# Mutations in a minibinder against a DUF3618 domain-containing protein

The target was a DUF3618 domain-containing protein from Streptomycetaceae.

Target sequence: MVDAVGEAERQVRENALPKARDSARERVPEKEEAALLGALAGLVESIGELAGAVGGRVTNRGTARTYTGAGRRLRSEAGNLRGDEDETAARSR

Starting binder sequence: SEEEEEEEEKEKLLEEILELLEGAIERLREIGRMIKEGFSKEEVIEAIKELAKDAKKIAELADKAFS

Here is the predicted structure of the unmutated complex.
Amino acid sequence: MVDAVGEAERQVRENALPKARDSARERVPEKEEAALLGALAGLVESIGELAGAVGGRVTNRGTARTYTGAGRRLRSEAGNLRGDEDETAARSR
Amino acid sequence: SEEEEEEEEKEKLLEEILELLEGAIERLREIGRMIKEGFSKEEVIEAIKELAKDAKKIAELADKAFS
Repeated sequence: MVDAVGEAERQVRENALPKARDSARERVPEKEEAALLGALAGLVESIGELAGAVGGRVTNRGTARTYTGAGRRLRSEAGNLRGDEDETAARSR
Repeated sequence: SEEEEEEEEKEKLLEEILELLEGAIERLREIGRMIKEGFSKEEVIEAIKELAKDAKKIAELADKAFS
């Protein structure tokens, strides 16, 4: 559980663009935008899985539904980000 | 009693996790907006780093609550 979130955090930090190379004032280029959206979606998916895992360990059913509901909301947002990623990638080709 | 104290500590950890999850949802929405509105690379990177920190804290609290 912790390892999956740690890996997602590392991937965001190390593999996500943009690099702070040219100028801090530059906006995110379209090709780097897609990479950022994908990395963010992966991080959000991992957080959603964690919320579901917490809900699976909680005894009170009402409380458990709160956590699994948060997990579903996060997965829905990740799906939206994946769609934005695909649209951005198509534009930058 | 010890059992009551352990349950209270677990409930407190779970409440912190829930607060962090709700905050993560809000931060996610803000980051997505920043990217689409053309915020600077540095601003977007810092926001994503903060979300990743929240994610790591959630994982640590969950380990504590269920260890």

All structures and outcomes described here were computed predictions, untested by experiment.

## L18->K and V44->I

The variant carrying L18->K and V44->I ranked higher than the starting design and became the incumbent. In helix 1, K18 kept leucine's contact with target Y67 but not T66. In helix 2, V44 had grazed target V28 and L36, whereas I44 made no lasting contact. Binder R29 also lost its salt bridge to target E77, so the contacts did not explain the gain.

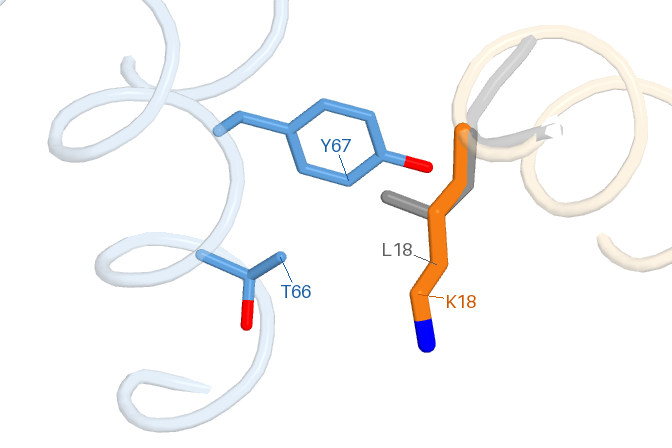
L18->K beside target T66 and Y67, with the old side chain gray, the new one orange and target residues blue. Throughout, dashed lines are the polar contacts of just the one model drawn; some don't hold up in repeat predictions, and the text doesn't count them.

## L28->Y and A55->I

Combining L28->Y with A55->I lowered the ranking. L28 in helix 1 had rested against target L40, V44 and E77, and A55 in helix 2 against target I47. The variant could not be placed reliably, possibly because one or both larger side chains crowded the interface.

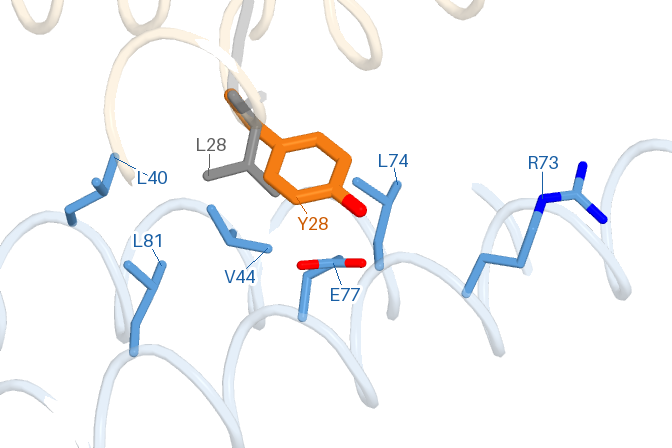
L28->Y with target L40, V44, E77 and L81.

## L21->K and S40->K

With L21->K and S40->K, the design ranked far lower, and its binding mode was uncertain. L21 had packed against target A51 and Y67, while loop residue S40 had no regular partner. Burying a charge at position 21 was the likelier cause.

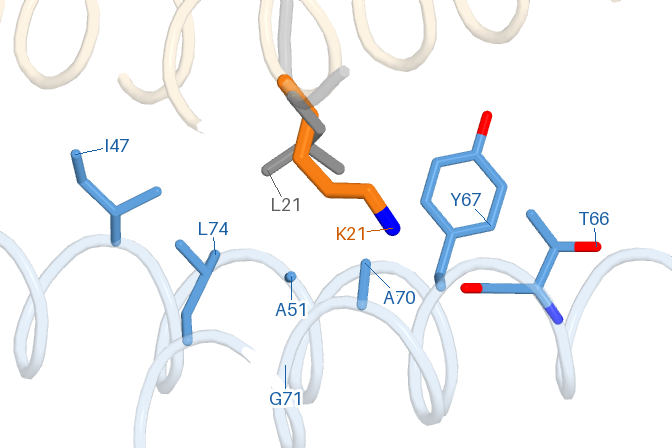
L21->K among target I47, A51, Y67 and A70.

## E43->R

E43->R left the ranking essentially unchanged and was not kept. Neither side chain engaged the target steadily from this helix 2 position, which probably explained the tolerance of a charge reversal. Elsewhere, binder D63 gained contact with target V2.

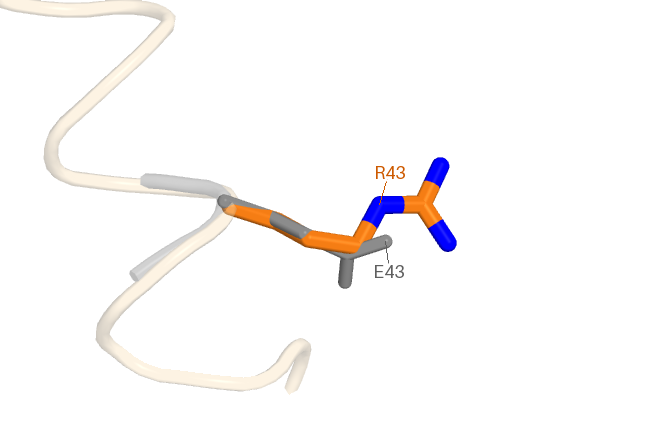
E43->R, with no target residue near enough to draw.

## L14->K

The single mutation L14->K ranked below the incumbent. L14 in helix 1 had touched target V58 and formed a backbone hydrogen bond with target Y67. No dependable complex emerged with lysine, suggesting that its charged tip suited this nonpolar contact poorly.

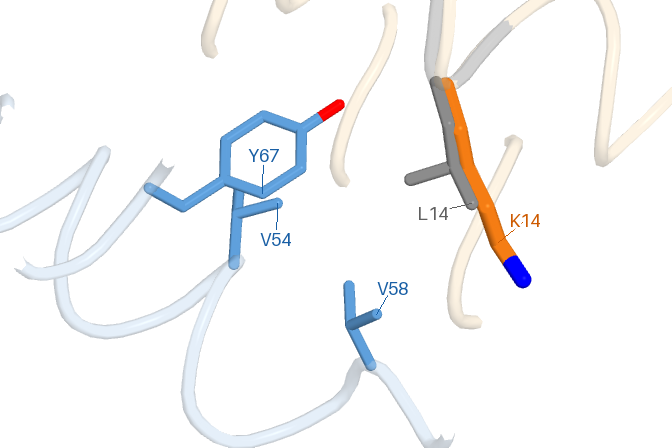
L14->K near target V54, V58 and Y67.

## K18->T and E43->P

K18->T with E43->P ranked lower, leaving the binder's placement unresolved. K18 had lain against target Y67, whereas E43 had no steady contact. The short threonine may have missed the ring, or proline may have disturbed helix 2.

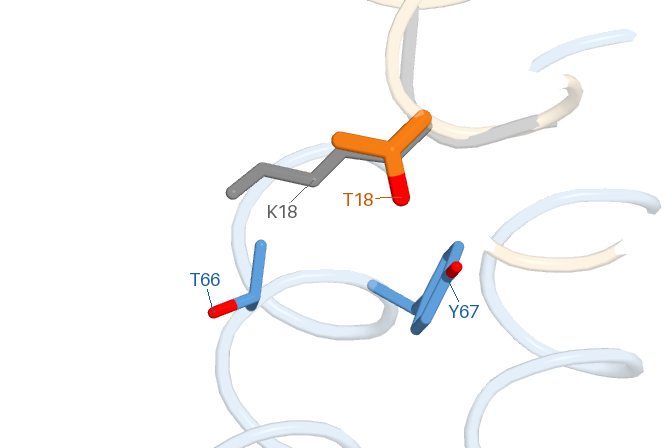
K18->T beside target T66 and Y67.

## K18->E and E46->K

A lower ranking followed K18->E and E46->K, and the modelled complex was unreliable. E46 had not engaged the target, so suspicion fell on glutamate replacing lysine against target Y67, although neither charge reversal was tested alone.

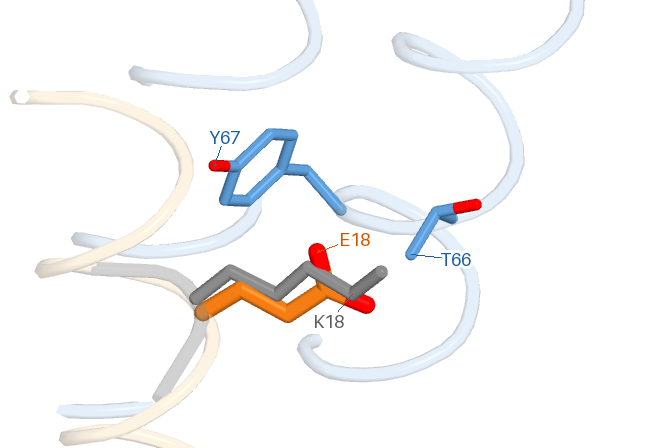
K18->E with target T66 and Y67.

## E30->H and L51->W

The E30->H and L51->W variant ranked lower and had no well-defined position on the target. E30 had lacked a stable partner, but L51 had met target L43 and I47. Tryptophan may have been too bulky for that aliphatic surface.

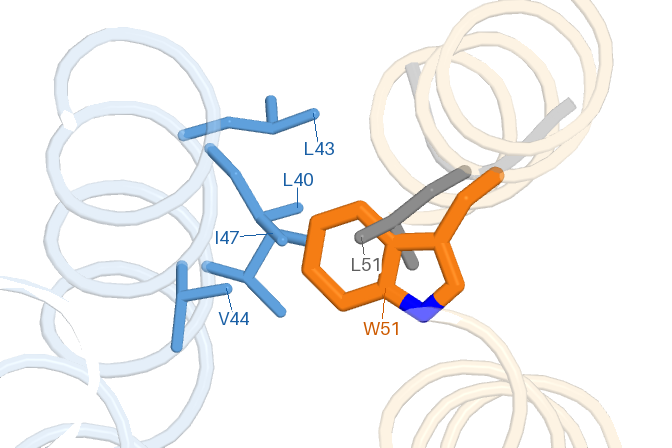
L51->W among target L40, L43, V44 and I47.

## I17->F, K18->M and E43->Q

Together, I17->F, K18->M and E43->Q ranked about level with the incumbent, which was retained. I17 and K18 had each touched only target Y67. F17 added target L50, A51 and V54, M18 added target T66 and A70, and Q43 remained free. Binder K41 gained hydrogen bonds to the target backbone, but lost packing at binder L21, I31 and L51 may have offset these additions.

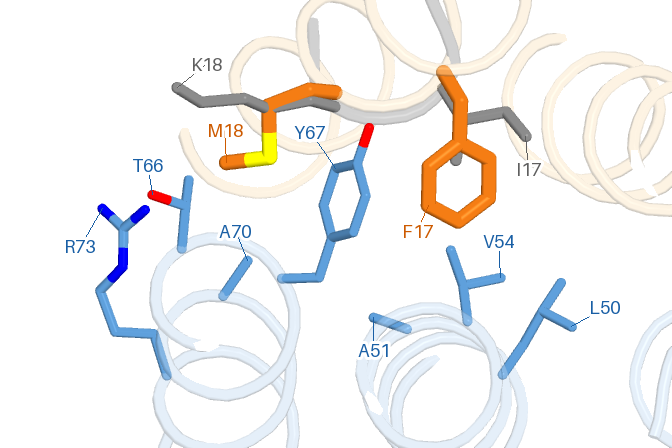
I17->F and K18->M with target L50, A51, V54, T66, Y67 and A70.

## K56->D

K56->D ranked higher and was carried forward. Lysine had found no steady partner from helix 2, whereas aspartate packed against target L17 and formed a salt bridge with target R21. This charge pairing plausibly contributed, but the binder also shifted. Its I25 reached target A70 and its I45 reached target A24 and V28, while K18 left target Y67, and L28 and I31 left target L40.

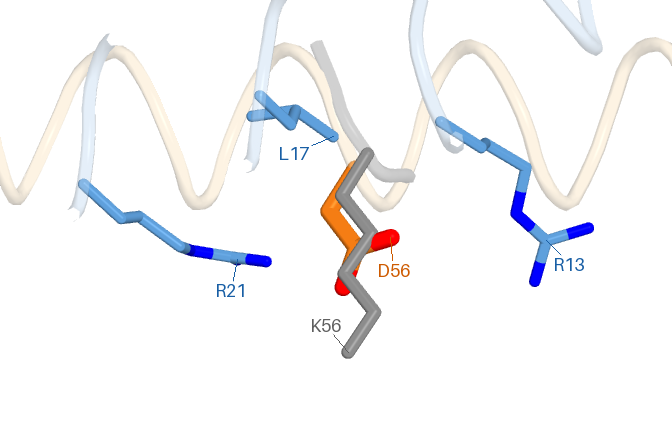
K56->D near target R13, L17 and R21.

## L14->A, L21->Q and K41->G

The combination of L14->A, L21->Q and K41->G ranked far below the new incumbent, without a trustworthy complex. L14 had contacted target V58 and Y67, L21 had contacted target A51 and Y67, and K41 had paired with target E33. Reduced hydrophobic packing, removal of the salt bridge, or both could have been responsible.

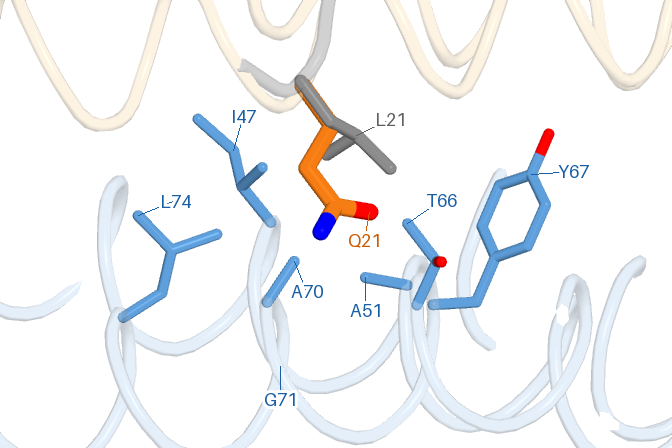
L21->Q among target I47, A51, Y67 and A70.

## I45->L

On its own, I45->L ranked lower. Isoleucine had packed against target A24 and V28, but leucine held no consistent contact. Binder D56 lost its salt bridge to target R21, and binder A62 left target L50. New packing by binder K18 and L51 apparently did not compensate.

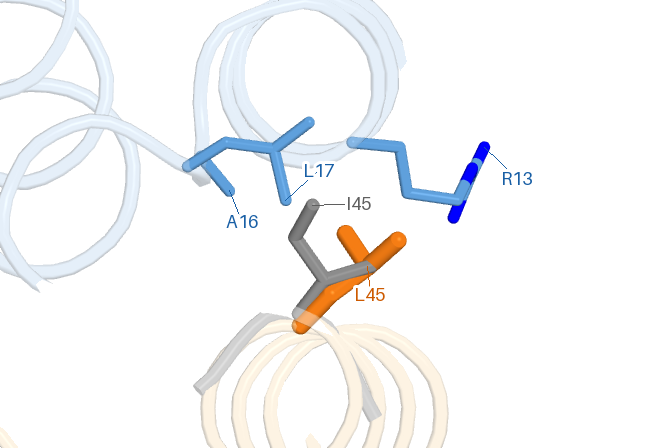
I45->L with target R13, A16 and L17.

## E6->A and I45->L

Pairing E6->A with I45->L also ranked lower. Position 6 engaged the target with neither side chain, while L45 this time touched target A24 and L36. Both leucine variants lacked the I45 contact with target V28 and the A62 contact with target L50, suggesting that side-chain branching influenced how helix 2 sat.

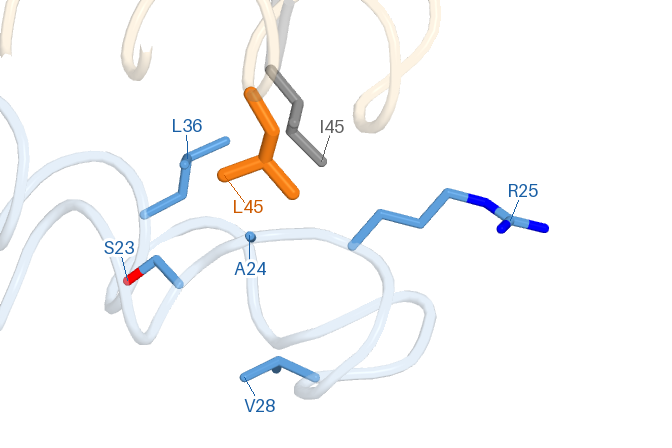
I45->L near target A24, V28 and L36.

## I25->R and K41->L

The ranking fell far lower with I25->R and K41->L, and the interface could not be modelled with confidence. I25 had nestled against target A70, R73 and L74, where arginine might have been crowded or repelled by R73. Leucine at 41 could not preserve the salt bridge to target E33.

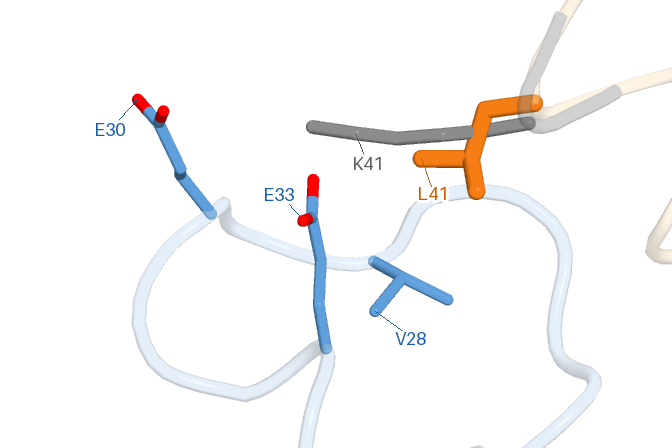
K41->L beside target V28, E30 and E33.

## I25->L

I25->L ranked lower than the incumbent. Leucine kept the contact with target L74 but lost A70 and R73, suggesting that isoleucine's shape fitted better. Binder K18, L28 and I31 regained packing, while I48 and A62 lost some and the D56 salt bridge disappeared.

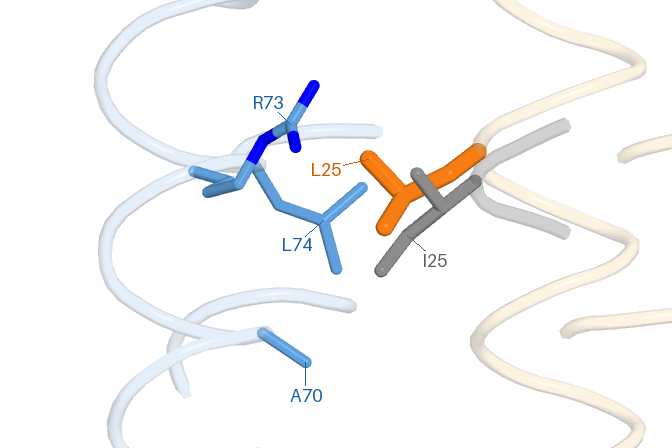
I25->L with target A70, R73 and L74.

## D63->Y and F66->Q

The variant with D63->Y and F66->Q ranked far lower and settled into no reliable arrangement. D63 had sat close to the like-charged target E9, and F66 had packed against target V5, V54 and R57. Losing the aromatic ring at the end of helix 2 seemed the likelier cause, though tyrosine's bulk could have contributed.

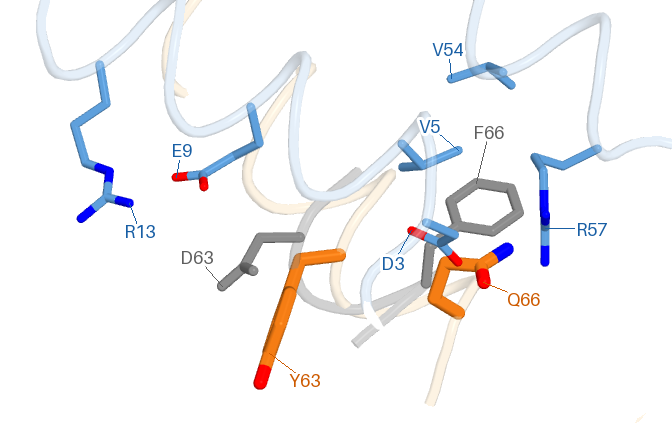
F66->Q and D63->Y near target V5, E9, V54 and R57.

## L14->V, E42->D and I48->W

Introducing L14->V, E42->D and I48->W gave a far lower ranking and an uncertain pose. E42 had no persistent contact, but I48 had lain against target L36 and L40, where tryptophan may not have fitted. Valine may also have fallen short of target V58, which L14 had reached.

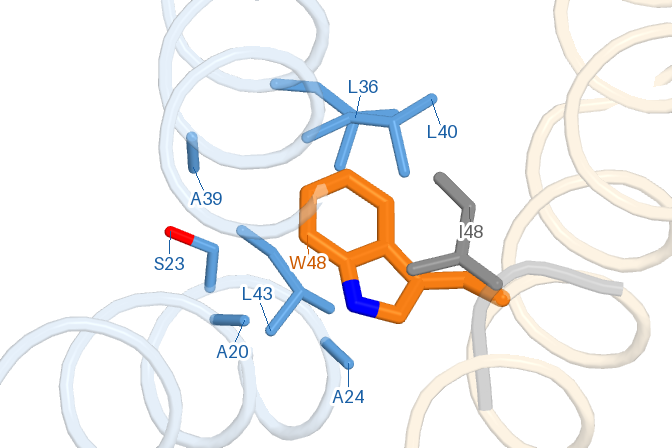
I48->W among target L36, A39, L40 and L43.

## A52->I, I58->K and D63->R

The A52->I, I58->K and D63->R variant ranked far lower, with no clear binding geometry. A52 had brushed target L17, R21 and L43, and I58 had brushed target I47 and L50. Added bulk or charge there probably outweighed any benefit of placing arginine near target E9.

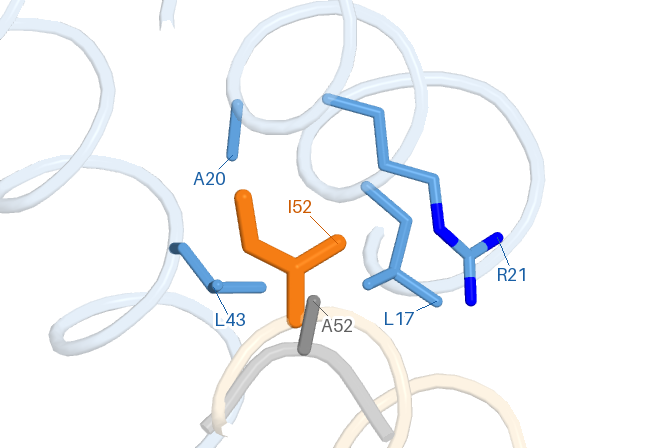
A52->I with target L17, A20, R21 and L43.

## L28->A, I48->M and A55->G

With L28->A, I48->M and A55->G, the variant ranked far higher and replaced the incumbent. A28 kept target V44 but released E77. M48 retained target L40 and exchanged L36 for A39. G55 only skimmed target I47 and L50, whereas alanine had packed against target L17 and I47.

The binder shifted, bringing its K18, R29 and I31 against target Y67, E77 and L40, respectively, while I25 left target A70 and K41 left target E33. Smaller residues and a flexible methionine may have let the helices seat better, but no mutation could be credited individually.

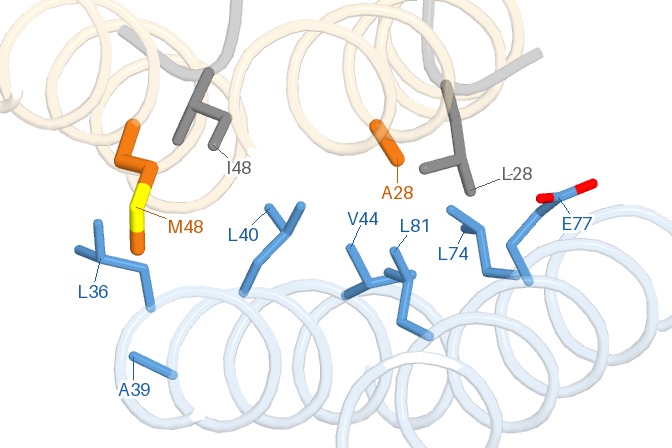
I48->M and L28->A with target L36, A39, L40, V44 and E77.

## The final design and what the predictions favored

The best design carried L18->K, L28->A, V44->I, I48->M, A55->G and K56->D. It ranked far higher than the start and had a confidently predicted interface.

Final binder sequence: SEEEEEEEEKEKLLEEIKELLEGAIERAREIGRMIKEGFSKEEIIEAMKELAKDGDKIAELADKAFS

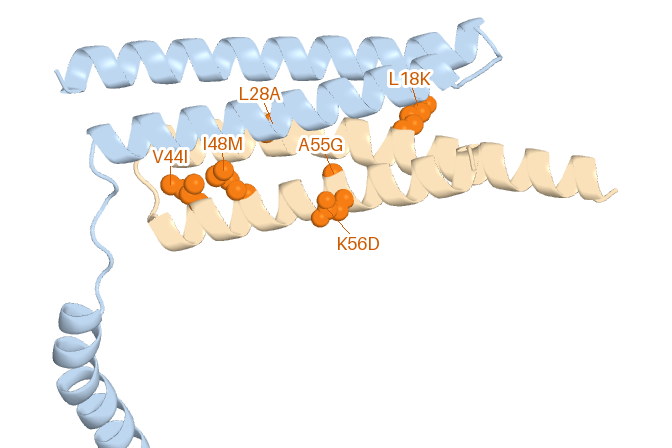
The final complex, with the target pale blue, the binder pale orange and side chains differing from the start as orange spheres.

The predictions favored a largely hydrophobic face spanning both binder helices. On helix 1, L14, I17, K18 and L21 gathered around target Y67, with long side chains apparently suiting position 18. I25, preferred over leucine, met target R73 and L74, and I31 and I35 covered target L40. Binder R29 and K36 supplied positive partners for target E77 and D84.

On helix 2, nonpolar I44, M48, L51, A52, I58 and A59 followed the target from L36 to L50, and aromatic F66 met target V54 and R57. Small residues at 28 and 55 were favored in combination with M48. Aspartate at 56 and isoleucine at 45 each prevailed in a single-mutation comparison, although neither was among the final contacts.

The predictions disfavored lysine at 14 and leucine at 25 or 45. On the weaker evidence of combined mutations, they also argued against charged or polar replacements at 21, 25, 58 and 66, large aromatics at 28, 48 and 51, and isoleucine at 52 and 55.